# A nanobody against an Imm-5-like domain-containing protein

The target is an Imm-5-like domain-containing protein, or possibly one domain of it. Its site is mostly helical and mixes charged side chains with nonpolar ones.

Target sequence: MKPDTSDPTLPERDRQELIRWTVACAERLLPVFSAARPDDPRPGEALDGAVQFADGQLAVGKMRKLAFGCHAAAREASEDASTAVARACGQAVAVAHMAGHSRELARYTKKALAGTELARELEWQRAHVPERFREYVYSNLE

Starting nanobody: EVQLVESGGGLVQAGGSLRLSCVASGIIDLSGHSAWYRQPPGNERDWVATILRYSTSYADSVKGRFTVSRDNAKNTLYLQMNSLEPEDTATYYCWDIVNGIWGQGTLVTVSS

The predicted pose of the binder on its target:
Amino acid sequence: MKPDTSDPTLPERDRQELIRWTVACAERLLPVFSAARPDDPRPGEALDGAVQFADGQLAVGKMRKLAFGCHAAAREASEDASTAVARACGQAVAVAHMAGHSRELARYTKKALAGTELARELEWQRAHVPERFREYVYSNLE
Amino acid sequence: EVQLVESGGGLVQAGGSLRLSCVASGIIDLSGHSAWYRQPPGNERDWVATILRYSTSYADSVKGRFTVSRDNAKNTLYLQMNSLEPEDTATYYCWDIVNGIWGQGTLVTVSS
Repeated sequence: MKPDTSDPTLPERDRQELIRWTVACAERLLPVFSAARPDDPRPGEALDGAVQFADGQLAVGKMRKLAFGCHAAAREASEDASTAVARACGQAVAVAHMAGHSRELARYTKKALAGTELARELEWQRAHVPERFREYVYSNLE
Repeated sequence: EVQLVESGGGLVQAGGSLRLSCVASGIIDLSGHSAWYRQPPGNERDWVATILRYSTSYADSVKGRFTVSRDNAKNTLYLQMNSLEPEDTATYYCWDIVNGIWGQGTLVTVSS
């Protein structure tokens, strides 16, 4: 059943499924951040937590601190691409609370990458979102 | 086309040990998030262990007996299984979270 595109939250089971995709998107971007900021573990730690949430091993209430860590990492980054990737990680993790954050992955990918690499990555993201969520994630971006 | 290959399964007596391997090829990178699952005969696939960038976690039924690890240089995930019990009999699968890909599985049979 397709999710209601006007519902910013969705049920927890939907968020657990969708967050696997947002984590996958962020993981593919994370090397950009890690190359620039090898000593800052916060985006990677946040993605670890999101996987635990998706697996039912971390309660939703624990996820807000992880998202805050990503945004702190973004503020401390000195390069636009690294900042954008840290923000993408924060949005990916925030899906644990509100599925609507999934709509932000493309936005921050556009800030992190350019040219043919960007085009290829956006195509990957759209192709790999679970079918029932594609309209939810992308209908308000077109 | 198979991009994850499990190996190391076989027949072992209760109390014994086995080490499973999962080798990833090409575009699959096991250095981030990976997991082991198992499917006992006639049953659903059950979570066994997850290795994350900074932590590991285990199902209660295997905690203390199984250890997940990886060798990033070889792009290989391991599951060390000690103190095996007949209830551990299953086909064991590795799982790549990023690409959503399962391996083909390796059969472990634990005899009493």

Numbering is sequential along each chain and follows no antibody scheme. All structures are computer models, and every effect on binding is predicted from them rather than measured. Each trial makes one or two swaps in the template, meaning the best nanobody so far.

At the start, the nanobody's His33 (CDR1) hydrogen-bonds to target Glu27 and Asp48. In CDR2, Leu52 lies against target Val51, Arg53 forms a salt bridge with target Glu27, and the backbone hydrogen-bonds to target Asp48. CDR3 contributes Ile97 and Val98.

## CDR3 and the CDR2 loop

Trial 1 puts leucine in place of Ile97, and next to the template this variant is predicted to bind better. Isoleucine rests on target Val51, whereas leucine reaches target Arg20, Val23 and Ala24. Branching farther from the backbone seems to suit this patch, although the nanobody's His33 eases off target Asp48. Leu97 is carried forward.

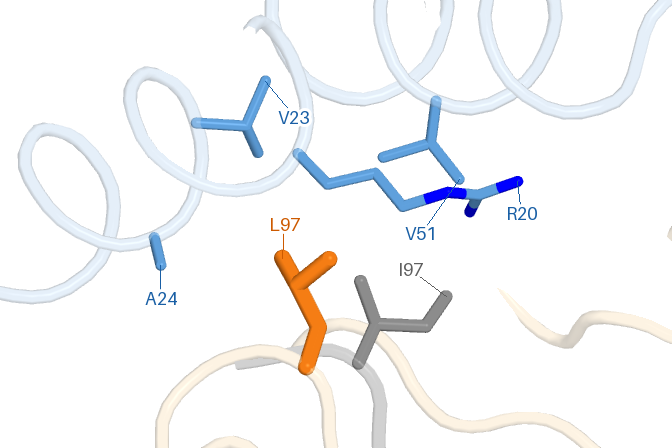
Leucine (orange) in place of Ile97 (gray), with target Arg20, Val23, Ala24 and Val51 in blue. Here and below, any dashes link polar atoms that lie close in one sampled model; a bond that most other predictions lack is treated as absent in the text.

Trial 2 puts glycine in place of Tyr54, and the modelled variant appears a far weaker binder. Tyrosine covers target Gly44 and Glu45 while its backbone bonds to target Asp48. The glycine variant cannot be placed reliably, perhaps because it loses the ring and makes the loop more flexible.

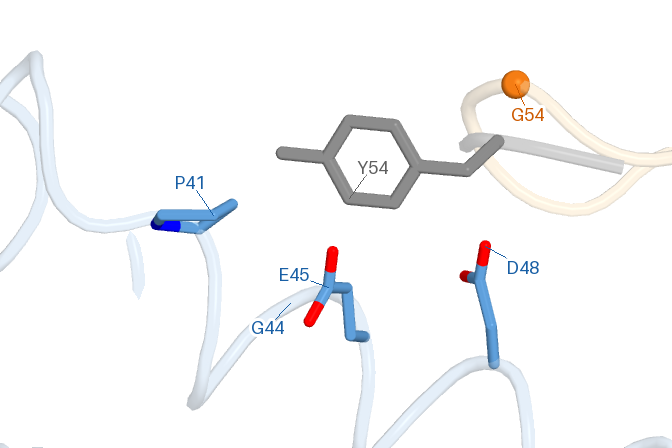
Glycine in place of Tyr54, overlaid on the template's pose, with target Pro41, Gly44, Glu45 and Asp48.

Trial 3, asparagine in place of Ser57 in CDR2, leaves predicted affinity about level. Serine grazes target Asp55 and Gln57, and asparagine only brushes target Gln52. Neither small polar side chain seems to contribute much, and the template keeps serine.

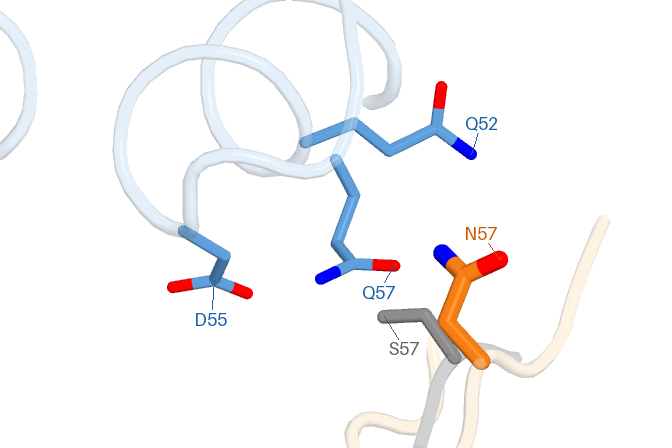
Asparagine in place of Ser57, with target Gln52, Asp55 and Gln57.

In trial 4, grafting methionine in place of Ser34 and threonine in place of Val98 loosens the template's predicted grip. Position 34, in CDR1, has no lasting target contact either way. Valine lies against target Glu27 and Arg28, but threonine keeps only Glu27, and the nanobody's Leu97 loses target Val23. The contacts point toward position 98, though this trial cannot separate the swaps.

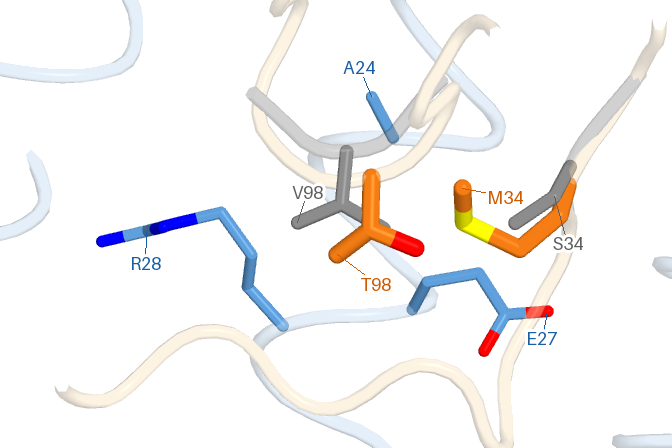
Threonine in place of Val98 and methionine in place of Ser34, with target Ala24, Glu27 and Arg28.

Trial 5 puts lysine in place of Leu52, and compared with the template it is predicted to bind far worse. Leucine nestles against target Asp48, Val51 and Gln52, while lysine yields no dependable complex. Despite the nearby acid, this spot probably needs a compact, nonpolar side chain.

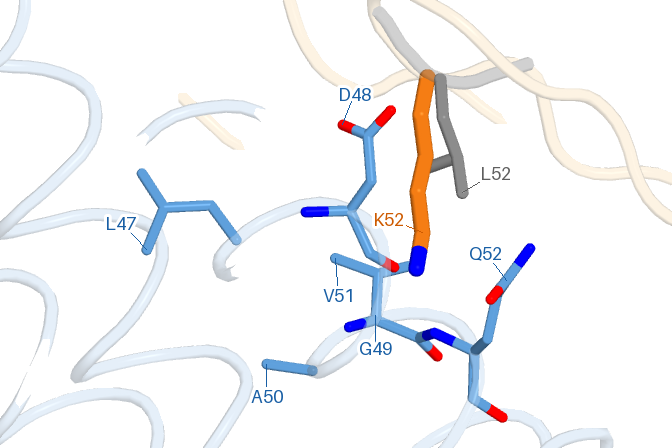
Lysine in place of Leu52, overlaid on the template's pose, with target residues Leu47 through Gln52.

Trial 6 combines glutamine in place of Tyr54 with leucine in place of Ser55, and the modelled variant looks much weaker. In the template, the tyrosine lies over target Gly44 and Glu45, and the serine hydrogen-bonds to target Gln52. With both ring and serine hydroxyl gone, no convincing binding arrangement emerges. Either loss could be responsible.

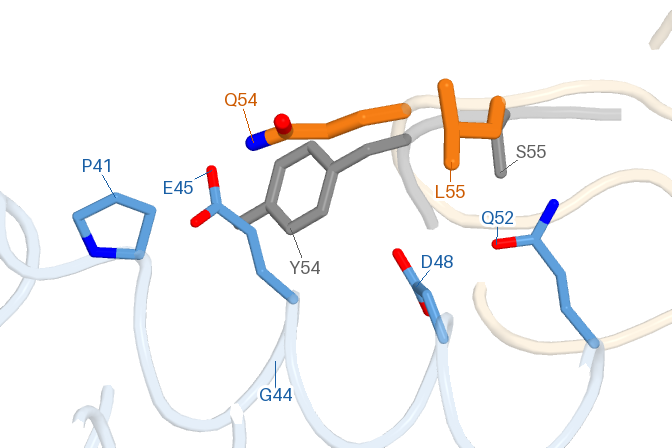
Glutamine in place of Tyr54 and leucine in place of Ser55, with target Pro41, Gly44, Glu45, Asp48 and Gln52.

## Around target Glu27 and Gln52

Trial 7, alanine in place of Gly32 with threonine in place of Ser57, brings a predicted gain in affinity. In CDR1, alanine just reaches target Glu27, where glycine has no stable contact. Threonine settles against target Gln52 and Gln57, plausibly helped by its extra methyl group, while the nanobody's Leu97 loses target Arg20. Neither swap can be credited alone, and both enter the template.

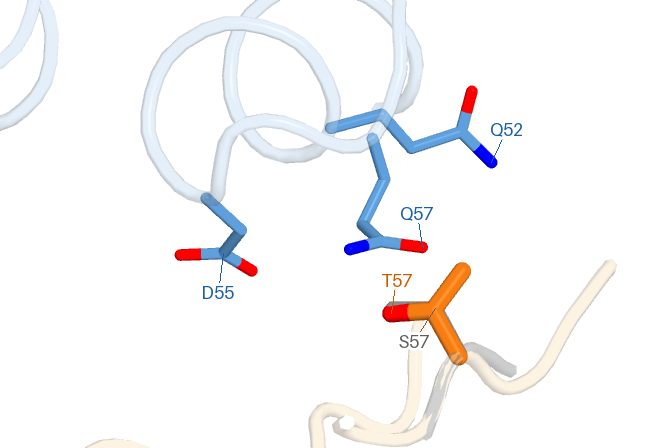
Threonine in place of Ser57, with target Gln52, Asp55 and Gln57.

In trial 8, tryptophan in place of Val98 greatly loosens the predicted grip. Valine fits against target Glu27 and Arg28, whereas the tryptophan variant has no reliable placement. The indole is probably too large to sit so close to the helix.

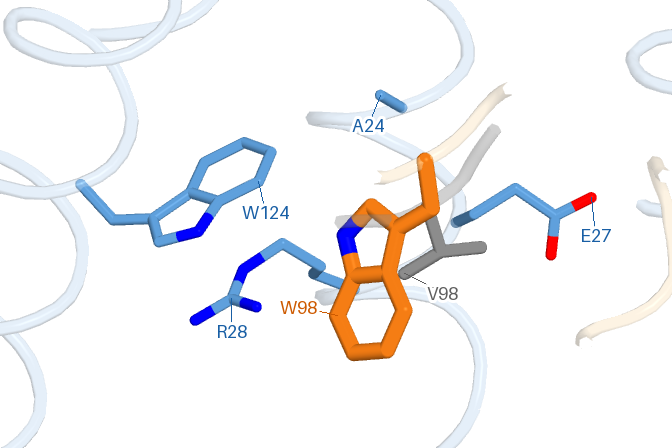
Tryptophan in place of Val98, with target Ala24, Glu27, Arg28 and Trp124.

Trial 9 puts tyrosine in place of His33, and next to the template it is predicted to bind far better. Tyrosine gives up histidine's contact with target Glu27 but keeps target Leu47, Val51 and Asp48, including the hydrogen bond to that aspartate. It also reaches target Val23 and bonds to the backbone of target Asp48. The longer aromatic side chain seems to fill the nonpolar space between helices while still finding polar partners.

Elsewhere in the nanobody, framework Trp47 gains a hydrogen bond to target Asp55, Leu97 regains target Arg20, and Ser55 loses its bond to target Gln52. Tyr33 is carried forward.

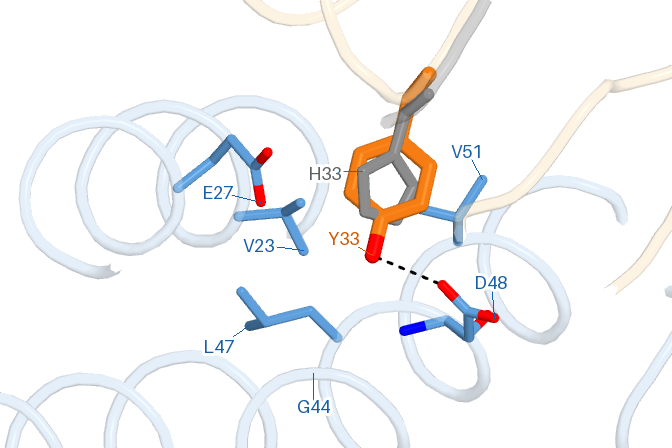
Tyrosine in place of His33, with target Val23, Glu27, Gly44, Leu47, Asp48 and Val51.

Trial 10 puts tyrosine in place of Thr57, and the modelled variant appears a far weaker binder. Tyrosine keeps threonine's contact with target Gln52, adds target Gln57 and hydrogen-bonds to target Asp55. However, the nanobody's Trp47 and Thr50 both lose their bonds to that aspartate. The new contacts seem to displace more valuable ones.

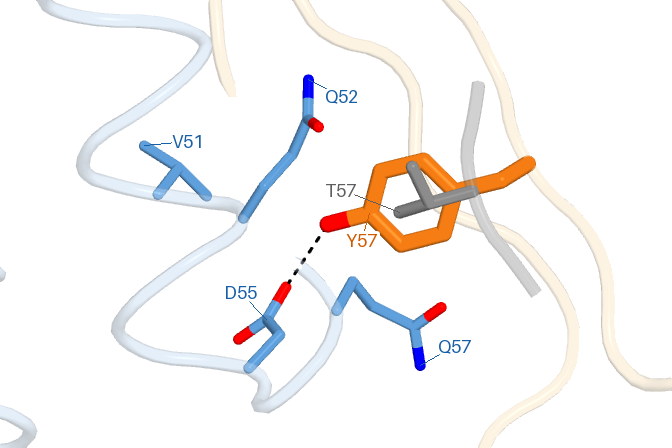
Tyrosine in place of Thr57, with target Val51, Gln52, Asp55 and Gln57.

Trial 11, tyrosine in place of Ala32, brings a large predicted loss of affinity. Like alanine, the ring only skims target Glu27. Meanwhile the nanobody's Trp47 loses its bond to target Asp55, and its Trp95 leaves target Arg20. The added bulk may disturb how the nanobody sits.

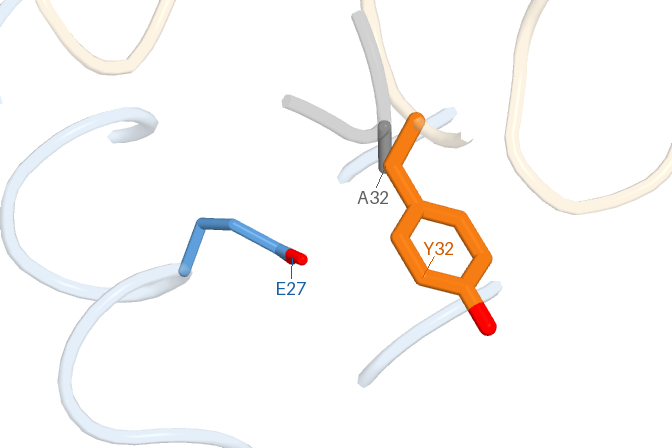
Tyrosine in place of Ala32, with target Glu27.

## CDR2 and its edge

In trial 12, grafting glutamine in place of Tyr54 and leucine in place of Tyr58 sharply weakens the predicted grip. Tyr54 spans target Pro41, Gly44 and Glu45, and Tyr58 grazes target Gln57, but neither replacement holds a contact. The nanobody shifts, and its Tyr33 loses target Leu47 and the bonds to target Asp48. New contacts, including a salt bridge from its Arg53 to that aspartate, apparently fail to compensate.

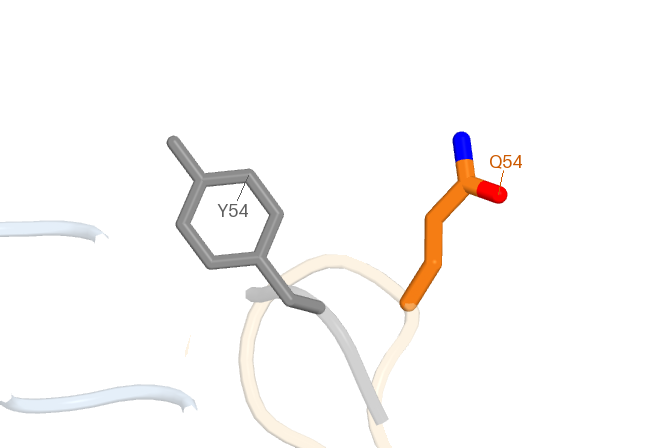
Glutamine in place of Tyr54, with the template overlaid on the variant's pose and no target residue near enough to draw.

Trial 13 puts phenylalanine in place of Leu52, and against the template it is predicted to bind far worse. Leucine's fit on target Asp48, Val51 and Gln52 gives way to an uncertain complex. Together with the lysine result, this suggests that shape matters here as well as nonpolar character.

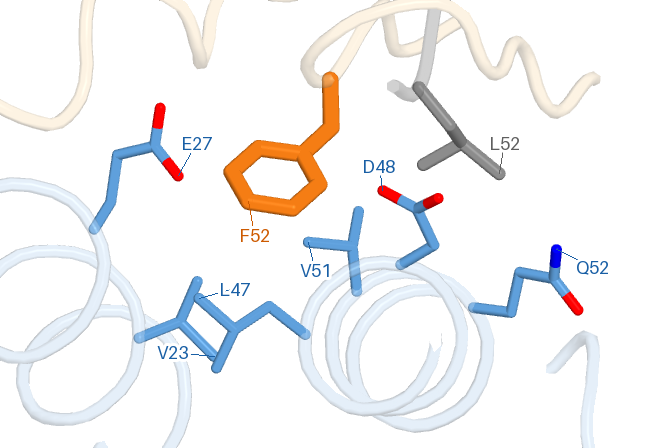
Phenylalanine in place of Leu52, with target Val23, Glu27, Leu47, Asp48, Val51 and Gln52.

Trial 14 puts aspartate in place of Tyr58, and the modelled variant seems about the same as a binder. Both residues merely brush target Gln57, which may explain why so large a chemical change matters so little. The template keeps tyrosine.

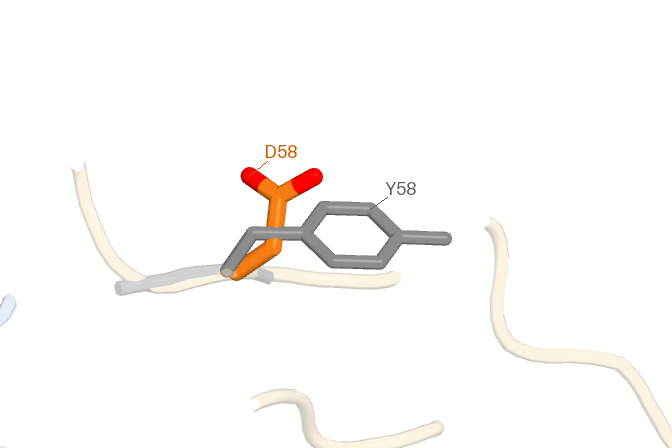
Aspartate in place of Tyr58, with no target residue near enough to draw.

## The CDR3 patch and the tip of CDR2

Trial 15, threonine in place of Val98 on its own, brings a predicted loss of affinity. Valine touches target Ala24, Glu27 and Arg28, and threonine drops Glu27. The two are similar in shape, so a methyl probably suits the carbon-rich parts of these side chains better than a hydroxyl. This swap could account for the loss in trial 4.

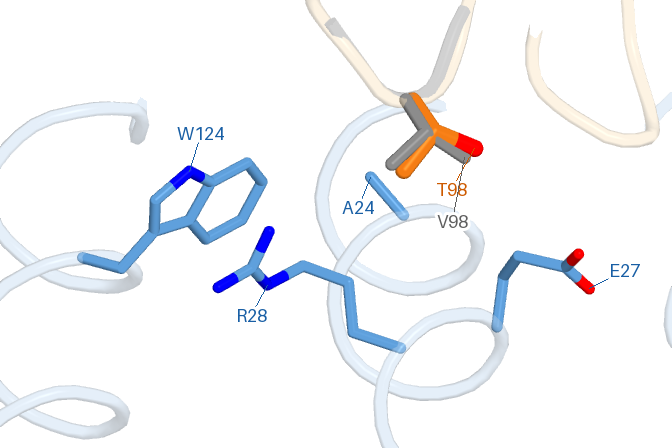
Threonine in place of Val98, with target Ala24, Glu27, Arg28 and Trp124.

In trial 16, aspartate in place of Leu97 greatly loosens the predicted grip. Leucine now sits among target Arg20, Val23, Ala24 and Val51, while the aspartate variant finds no settled position. Burying a charge there probably costs more than pairing with the arginine could repay.

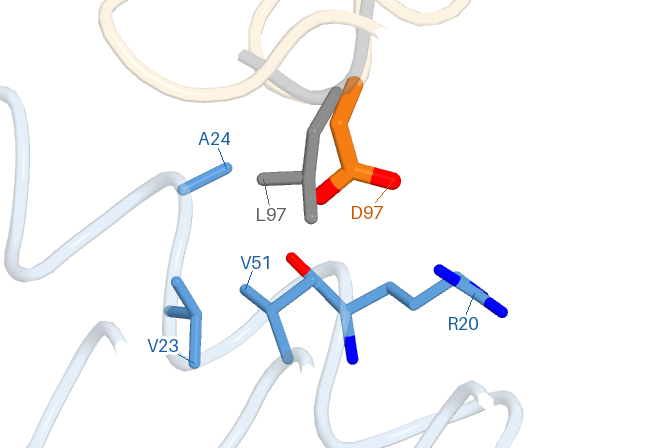
Aspartate in place of Leu97, with target Arg20, Val23, Ala24 and Val51.

Trial 17 puts lysine in place of Tyr54, and next to the template it is predicted to bind far worse. Lysine keeps none of tyrosine's contacts with target Pro41, Gly44, Glu45 or Asp48. The nanobody's Arg53 gains a salt bridge to target Asp48, but its Leu97 loses target Val23. This surface seems to favor a flat ring over a complementary charge.

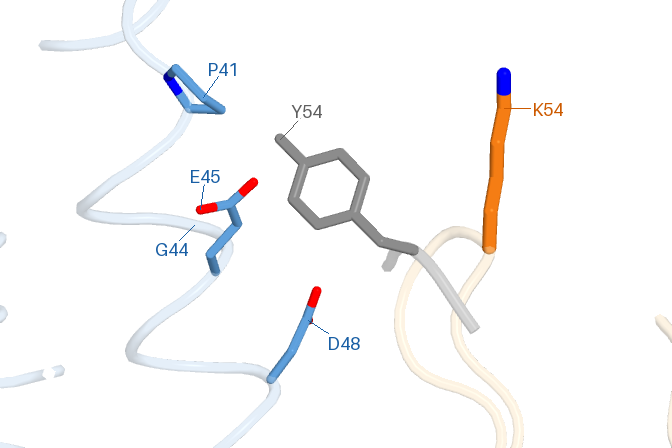
Lysine in place of Tyr54, with target Pro41, Gly44, Glu45 and Asp48.

## The whole interface

The best design carries alanine in place of Gly32, tyrosine in place of His33, threonine in place of Ser57 and leucine in place of Ile97. It is predicted to bind far better than the start, and its interface is modelled with confidence.

Final nanobody: EVQLVESGGGLVQAGGSLRLSCVASGIIDLSAYSAWYRQPPGNERDWVATILRYSTTYADSVKGRFTVSRDNAKNTLYLQMNSLEPEDTATYYCWDLVNGIWGQGTLVTVSS

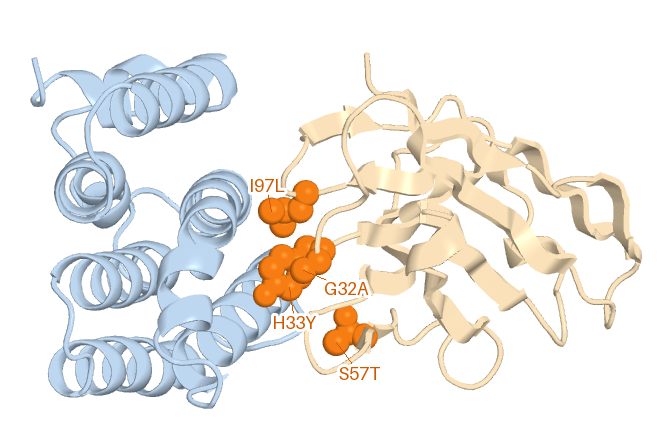
The final complex, with the target pale blue, the nanobody pale orange and side chains that differ from the start as orange spheres.

The predictions favor a binder with a closely fitted nonpolar core, edged by polar bonds. Its Tyr33 supplies a ring between the helices and hydrogen bonds to target Asp48. Leucine is preferred at binder positions 52 and 97, valine at 98, and tyrosine at 54, where every variant lacking the ring fares far worse.

Around that core, the favored design keeps Arg53 paired with target Glu27, Trp95 against target Arg20, and Trp47 and Thr50 bonded to target Asp55. The small residues Ala32 and Thr57 are favored as a pair, while binder position 58 appears tolerant.

In the binder, the predictions argue against large aromatics at 32, 52, 57 and 98, and against a hydroxyl at 98. They also disfavor trading the fitted side chains at 52, 54 or 97 for a charge, even when the target offers an opposite charge close by.